User: The target is a gammaproteobacterial protein containing an Activator of Hsp90 ATPase homologue 1/2-like C-terminal domain: MVSEQLSMFEGQSQNPAPTDKPSTIYLTKTVNASNQKVFDQWLMPVFIGEWMFGPKVQQEQVVSLENKVRKGGEFAFKVIRKGTEIEHSGEYIELDVPNKLVFSWSDSLHRSSKSRVTALFQEANNKTRLKIIIKLDPKLYNEKDSLKNQWSARCSALAAKFK

The starting design is a 69-residue minibinder: MIPVKAEINEDGTEFTFTLNLNIPPEELPKYILIVLKAERDVLKKFYEARGIDTEDLIAYIDAEIKKNE

Computed backbone of the complex, before any changes:
């Protein structure tokens, strides 16, 4: 389970073994829709709840989705996962509609951690190549594989909306 | 007690949308039309401010509204 692997970090310590190199997740997914239609899915809470926190990713119940869509605007996505409330939060760094989103990403299981997510929406041949680039907070280095699997499942769930 | 709050600025460049689903499931149908109409209105203004066509999006949401009227 993602939460069990995340608990393997030693609390507030800078000691999981530090690394000099960035820990970055790269994902690409082809979606059978225009870049605008794919981009829409990232803006509206109803859509976000369906693909990002839906049953194709893992067993979660959406509690609330707050989204302030502007540069510097904050979001807070609260879910219940196995009886535990988890808040995902962050701030929009770039909004290049409908081609690019850049935002920070934190969750309540890893206090003080802050990753940067870039989503690129590149339309070609009536489809969108969705590229996700996640520069992980160094505190999360041991969680790279589990986080990549989670985001990969999210991208697959998004793509499945556009058979 | 209102499960949706949506605001968009005058020129359509920025919006806030909040959805609260921590309510009894039997109460969700009371608000579905309000949520759908708020989503339609916000997205239409947001994309029109950018010169982006909304015809397909609005048709999709209008169809969902009609199912719930």
């Amino acid at each position: 389970m993602v939460s069990e692997q995340l608990s393997m970090f030693e609390g507030q310590s800078q000691n999981p073994a530090p690394t000099d190199k960035p820990s970055t997740i790269y994902l690409t997914k082809t979606v059978n829709a225009s870049n605008q239609k794919v981009f829409d899915q990232w803006l509206m809470p109803v859509f976000i709840g369906e693909w990002m926190f839906g049953p194709k990713v893992q067993q979660e119940q959406v509690v609330s989705l707050e989204n302030k869509v502007r540069k510097g605007g904050e979001f807070a996505f609260k879910v219940i996962r196995k009886g535990t409330e988890i808040e995902h939060s962050g701030e929009y760094i770039e909004l290049d509609v409908p081609n690019k989103l850049v935002f920070s990403w934190s969750d309540s299981l890893h206090r003080s951690s802050k990753s940067r997510v870039t989503a690129l929406f590149q339309e070609a041949n009536n489809k969108t190549r969705l590229k996700i680039i996640i520069k992980l907070d160094p505190k999360l280095y041991n969680e790279k594989d589990s986080l990549k699997n989670q985001w990969s499942a999210r991208c697959s769930a998004l793509a499945a909306k556009f058979k | 007690m209102i499960p949706v709050k949506a605001e968009i600025n005058e020129d359509g460049t920025e919006f806030t949308f909040t959805l609260n689903l921590n309510i009894p499931p039997e109460e969700l149908p009371k608000y579905i039309l309000i949520v759908l109409k708020a989503e339609r209105d916000v997205l239409k203004k947001f994309y029109e401010a950018r010169g982006i066509d909304t015809e397909d999006l609005i048709a999709y949401i209008d169809a969902e509204i009609k199912k719930n009227e």

Where do they meet?

Model: The binder's second strand forms backbone hydrogen bonds with target L65, N67 and V69. Its first helix covers a hydrophobic patch around target L43, M44, V46 and V97, and its second helix touches target D40. All structures and effects here are computed predictions, with no binding measurements behind them.

User: In the first round, how would F15L change the binder's engagement with the target?

Model: It strengthens predicted engagement, so F15L becomes the reference, the best design so far and the base for the next swap. On the binder's second strand, F15 touches target L43, M44 and V69. Leucine keeps only V69, backbone hydrogen bond included, while binder L36 and E39 gain contacts with target V46 and P45. The smaller side chain may let the first helix settle closer.

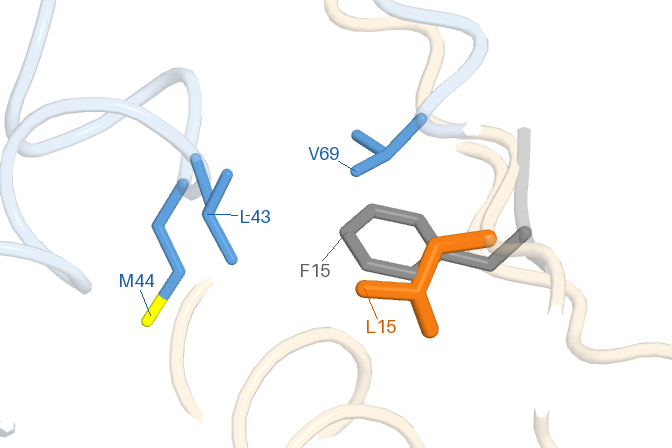
F15L beside target L43, M44 and V69, with the old side chain gray, the new one orange and target residues blue. Here and below, any dashes link polar atoms that lie close in one sampled model; the description keeps to bonds found in a majority of the models.

User: Does N22Y push the predicted affinity up or down?

Model: Down, so N22 stays. In the reference, this binder loop residue only grazes target V63. Tyrosine rests against it more fully, while binder F17 loses target N67 and binder L36 gains target F47. These contacts don't clearly explain the decline.

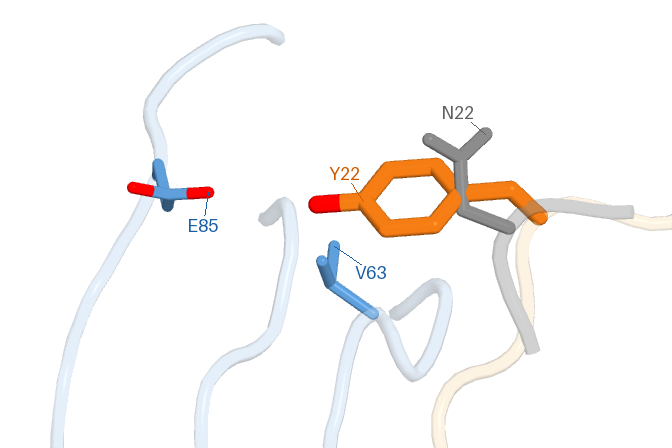
N22Y with target V63 and E85.

User: Does N68R strengthen how the binder holds onto the target?

Model: Yes, the predicted gain is large, and N68R joins the reference. N68, at the end of the binder's second helix, has no stable contact with the target. Arginine is long and positively charged, and forms a salt bridge with target E50. That pairing probably outweighs the like charge of target K161 nearby. Binder Y60 also picks up target K37.

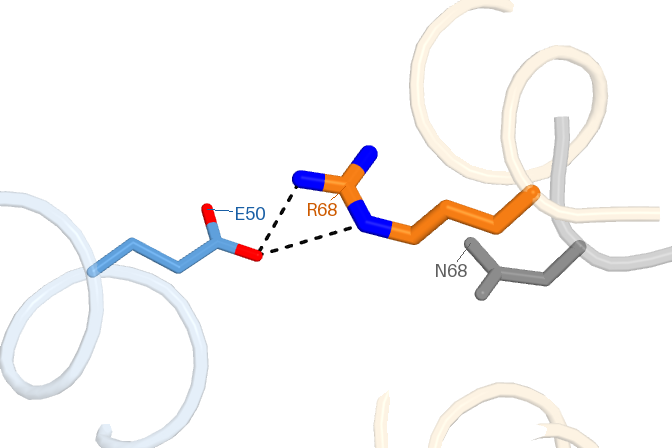
N68R with target E50.

User: Is F17I an upgrade over the reference for binding?

Model: No, it's predicted to be a sideways move, and F17 stays. On the binder's strand, isoleucine gives up target L43 but keeps the contact with target P45 and the backbone hydrogen bond to target N67. An aromatic ring seems optional here.

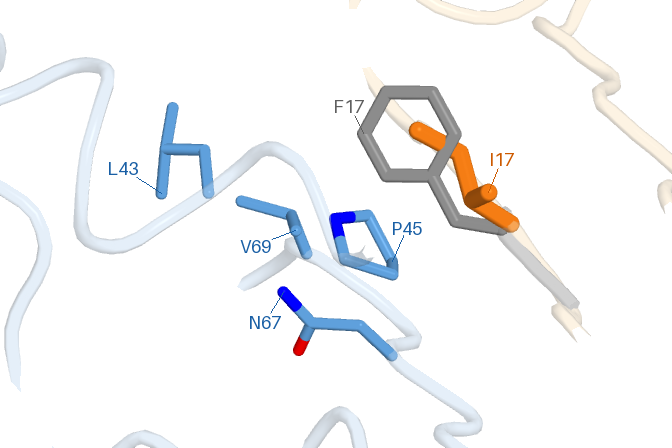
F17I among target L43, P45, N67 and V69.

User: Does binding survive F46W intact?

Model: Yes, modelled binding is about the same, so the reference keeps F46. This first-helix residue lies against target L43 and V97, and tryptophan reaches target F39 and V69 as well. There appears to be room for the larger ring, but touching more residues brings no clear benefit.

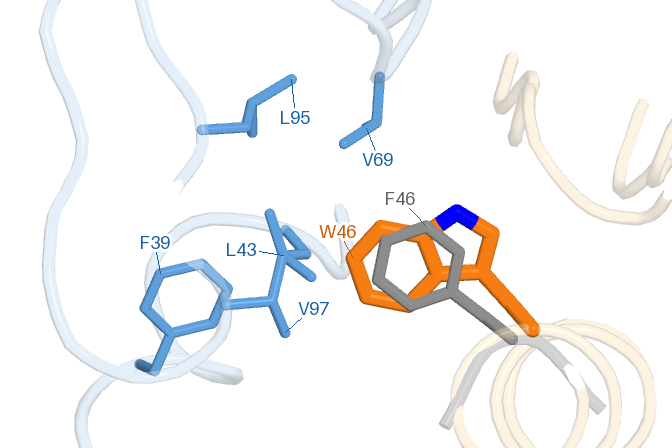
F46W among target F39, L43, V69, L95 and V97.

User: Does the R50K variant gain or lose affinity compared with the reference?

Model: Neither; predicted affinity is conserved, and R50 remains. From the binder's first helix, both side chains lean on target V97. Valine offers no charged partner, so the contact probably relies on the hydrocarbon stem that both arginine and lysine have.

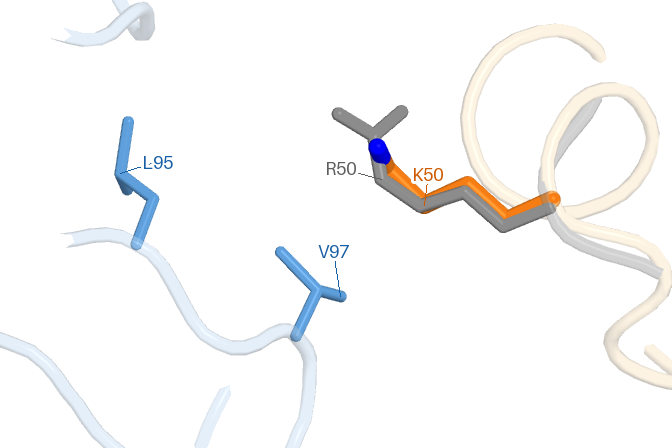
R50K near target L95 and V97.

User: How would L15W change engagement with the target?

Model: It greatly weakens predicted engagement, and L15 is kept. Tryptophan retains leucine's contact and backbone hydrogen bond with target V69, and adds target L43 and P45, while binder F17 loses target L43. Both aromatic residues tried at position 15 touch more of the target than leucine and fare worse, which suggests that bulk here disturbs the surrounding fit.

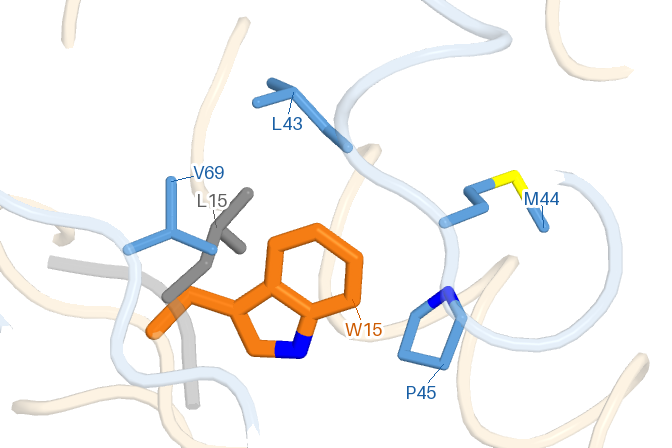
L15W beside target L43, M44, P45 and V69.

User: Which way does the binder swap L43F push affinity?

Model: Down, in the prediction, so it isn't carried forward. The binder's L43, in the first helix, meets target D40 and M44. Phenylalanine keeps M44 but trades D40 for the target's own L43. Farther off, binder L19 and L21 lose target V46 and V62 respectively, so the ring may be shifting how the binder sits.

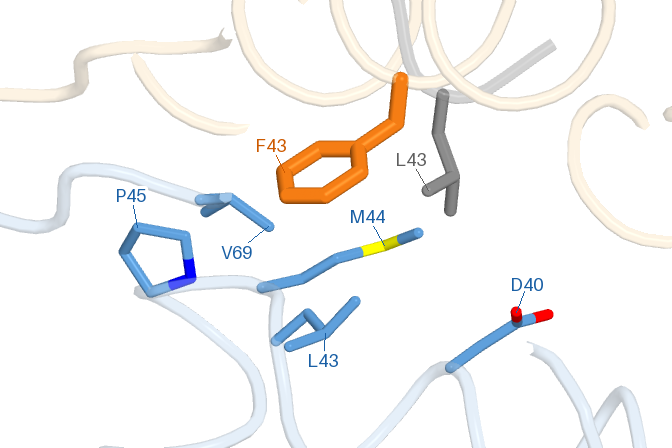
Binder L43F among target D40, L43, M44, P45 and V69.

User: Does L19F tighten the binder's hold?

Model: No, predicted binding stays roughly where it is, and L19 remains. Either side chain on this binder strand covers target P45 and V46, with the backbone hydrogen-bonded to target L65. Phenylalanine also rests against L65, but binder I32 and I61 lose target V46 and F47, so the changes may cancel.

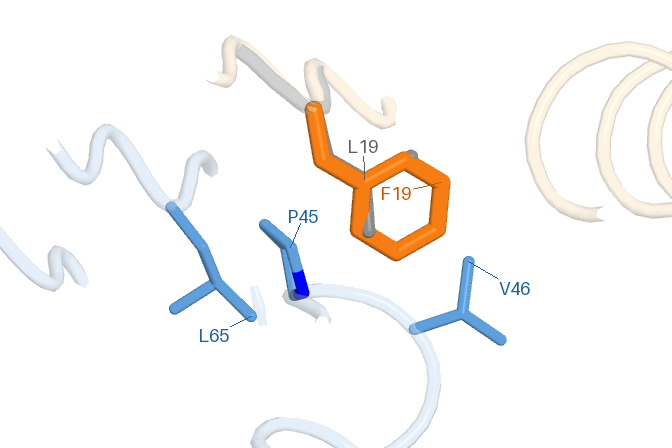
L19F with target P45, V46 and L65.

User: Is E39V an upgrade on the reference?

Model: No, it's a large predicted downgrade, and E39 stays. Both residues touch target M44 from the binder's first helix, but with valine, binder L19, L43 and L57 lose target V46, D40 and K37 respectively. In several other variants, glutamate hydrogen-bonds to the backbone of target V46, which valine's side chain cannot do. That may matter, though the reference itself doesn't show this bond.

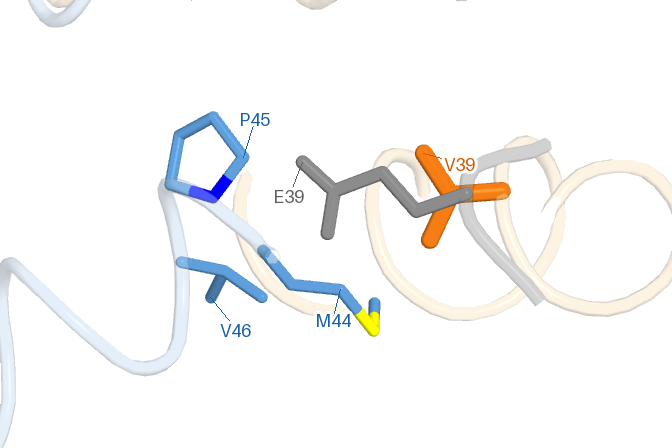
E39V beside target M44, P45 and V46.

User: Does binding come through Y60I intact?

Model: No, it's predicted to weaken sharply, so Y60 is retained. From the binder's second helix, tyrosine contacts target K37, F47 and F162 and hydrogen-bonds to target Q41. Isoleucine keeps only K37. It probably lacks the reach to meet the two target rings, and it has no hydroxyl to offer Q41.

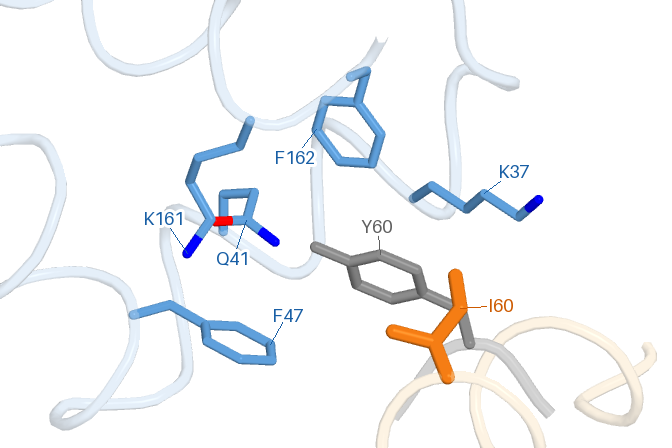
Y60I among target K37, Q41, F47, K161 and F162.

User: Explain whether the L19H variant gains or loses affinity in this round.

Model: It loses predicted affinity, and the reference is unchanged. Histidine keeps leucine's contacts with target P45 and V46 and the backbone bond to target L65, and adds packing against L65, just as phenylalanine does. Since phenylalanine is tolerated, the likelier problem is histidine's polarity against this nonpolar surface.

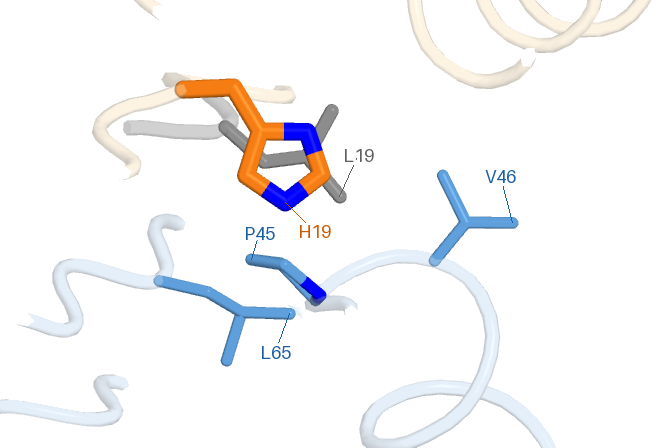
L19H with target P45, V46 and L65.

User: What would E14V do to the binder's engagement?

Model: It leaves predicted engagement essentially unchanged, so E14 stays. In the binder loop before the second strand, glutamate lies alongside target R70, and valine touches both R70 and target K68. Even beside these positive residues, the negative charge appears dispensable.

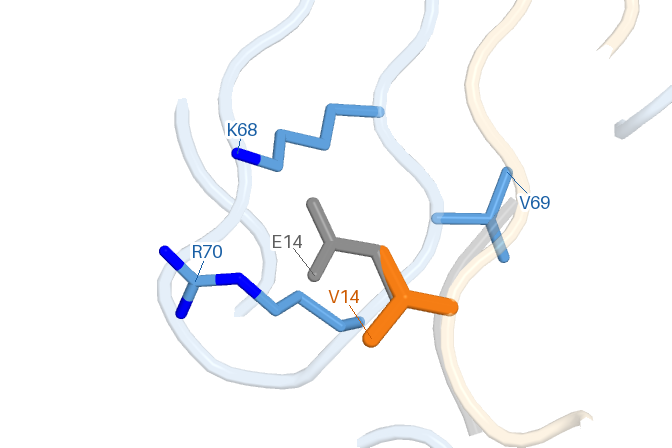
E14V near target K68, V69 and R70.

User: Would you expect E39K to move affinity up or down?

Model: Down, by a large predicted margin, so E39 stays again. Lysine still touches target M44, but binder L43 loses target D40 and binder I61 loses M44. With both a short nonpolar residue and a long positive one faring badly, the acidic group itself seems important, perhaps as a hydrogen-bond acceptor for the target backbone.

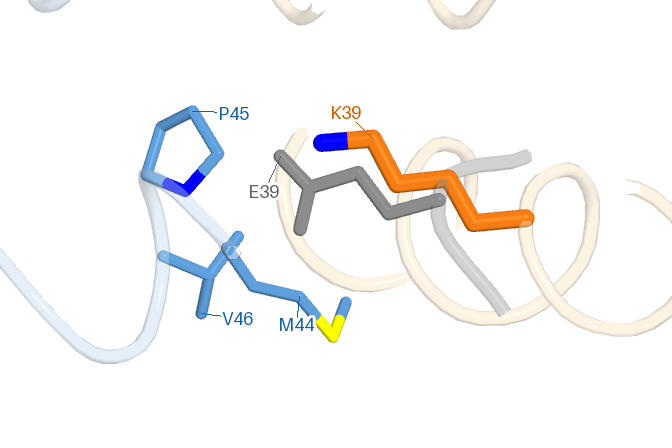
E39K beside target M44, P45 and V46.

User: Does Y60E strengthen the hold on the target?

Model: No, modelled binding gets much weaker, and the swap is dropped. Like isoleucine, glutamate keeps target K37 but loses target F47, F162 and the hydrogen bond to Q41. A charge opposite to K37 apparently can't replace what tyrosine supplies. Neither swap separates the value of the ring from that of its hydroxyl.

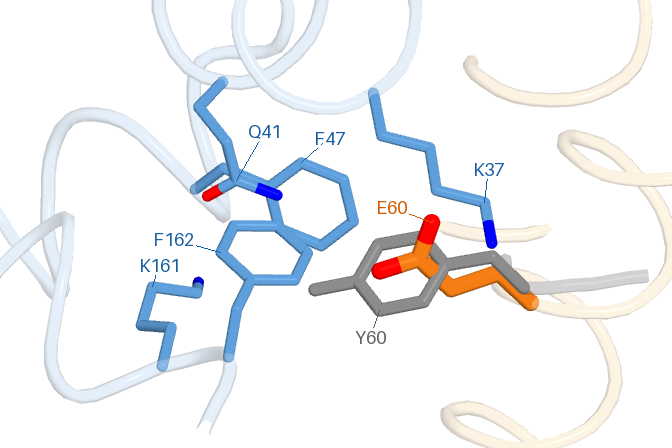
Y60E among target K37, Q41, F47, K161 and F162.

User: Is the binder swap L43V an upgrade over the reference?

Model: Yes, it's a predicted upgrade, and L43V enters the reference. Valine keeps target M44 and lets go of target D40. Binder F17 trades target L43 for target N67 and V69, and binder E39 gains target P45. Valine ranks above leucine here, and leucine above phenylalanine, suggesting that a smaller side chain seats the helix better over M44.

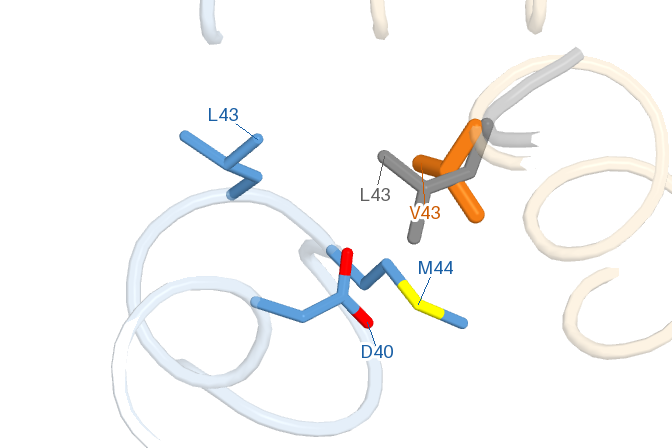
Binder L43V with target D40, L43 and M44.

User: Does binding survive T16F intact?

Model: Yes, it's predicted to be intact but no better, so T16 is kept. On the binder's strand, threonine only brushes target N67 and K68. Phenylalanine settles against K68 with no changes elsewhere, which suggests that this contact contributes little.

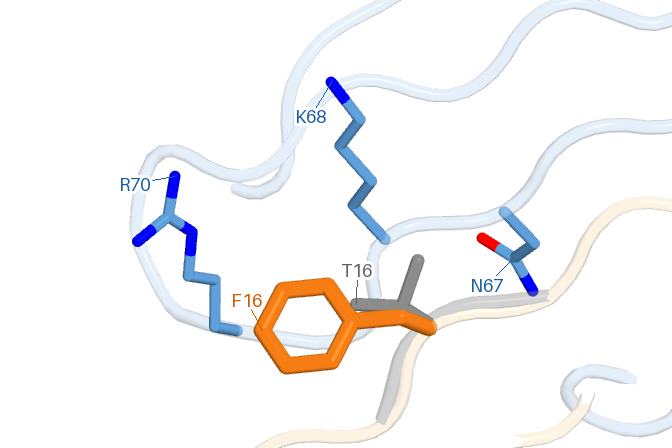
T16F near target N67, K68 and R70.

User: Which design comes out best overall?

Model: The one carrying F15L, L43V and N68R. It ranks far above the start, and its interface is predicted with confidence: MIPVKAEINEDGTELTFTLNLNIPPEELPKYILIVLKAERDVVKKFYEARGIDTEDLIAYIDAEIKKRE

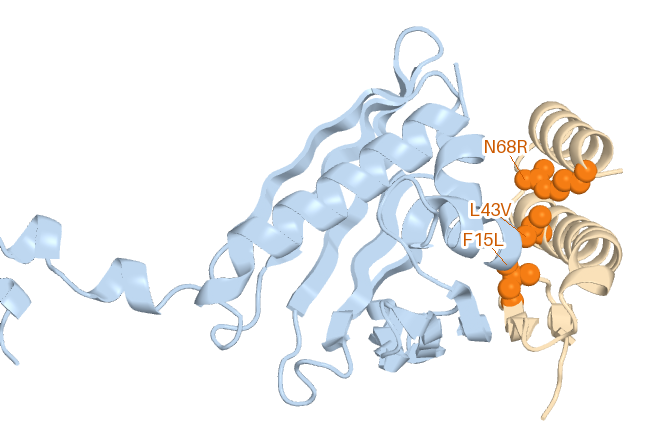
The final complex, with the target pale blue, the binder pale orange and side chains that differ from the start as orange spheres.

User: So what does this target want from a binder?

Model: The predictions favor a strand paired with the backbone of target L65, N67 and V69, and helices covering the hydrophobic stretch from target L43 to F47. Three binder side chains stand out: glutamate at 39, which hydrogen-bonds to the backbone of target V46 in the final design; tyrosine at 60, meeting target Q41, F47 and F162; and arginine at 68, pairing with target E50.

They also favor compact nonpolar residues, leucine at binder position 15 and valine at 43, along with leucine or phenylalanine at 19. Binder positions 14, 16, 17, 46 and 50 each tolerate the one alternative tried. The choices to avoid are aromatic bulk at 15 or 43, histidine at 19, tyrosine at 22, and giving up E39 or Y60. On this surface, the right size and chemistry do more for predicted binding than simply touching more residues.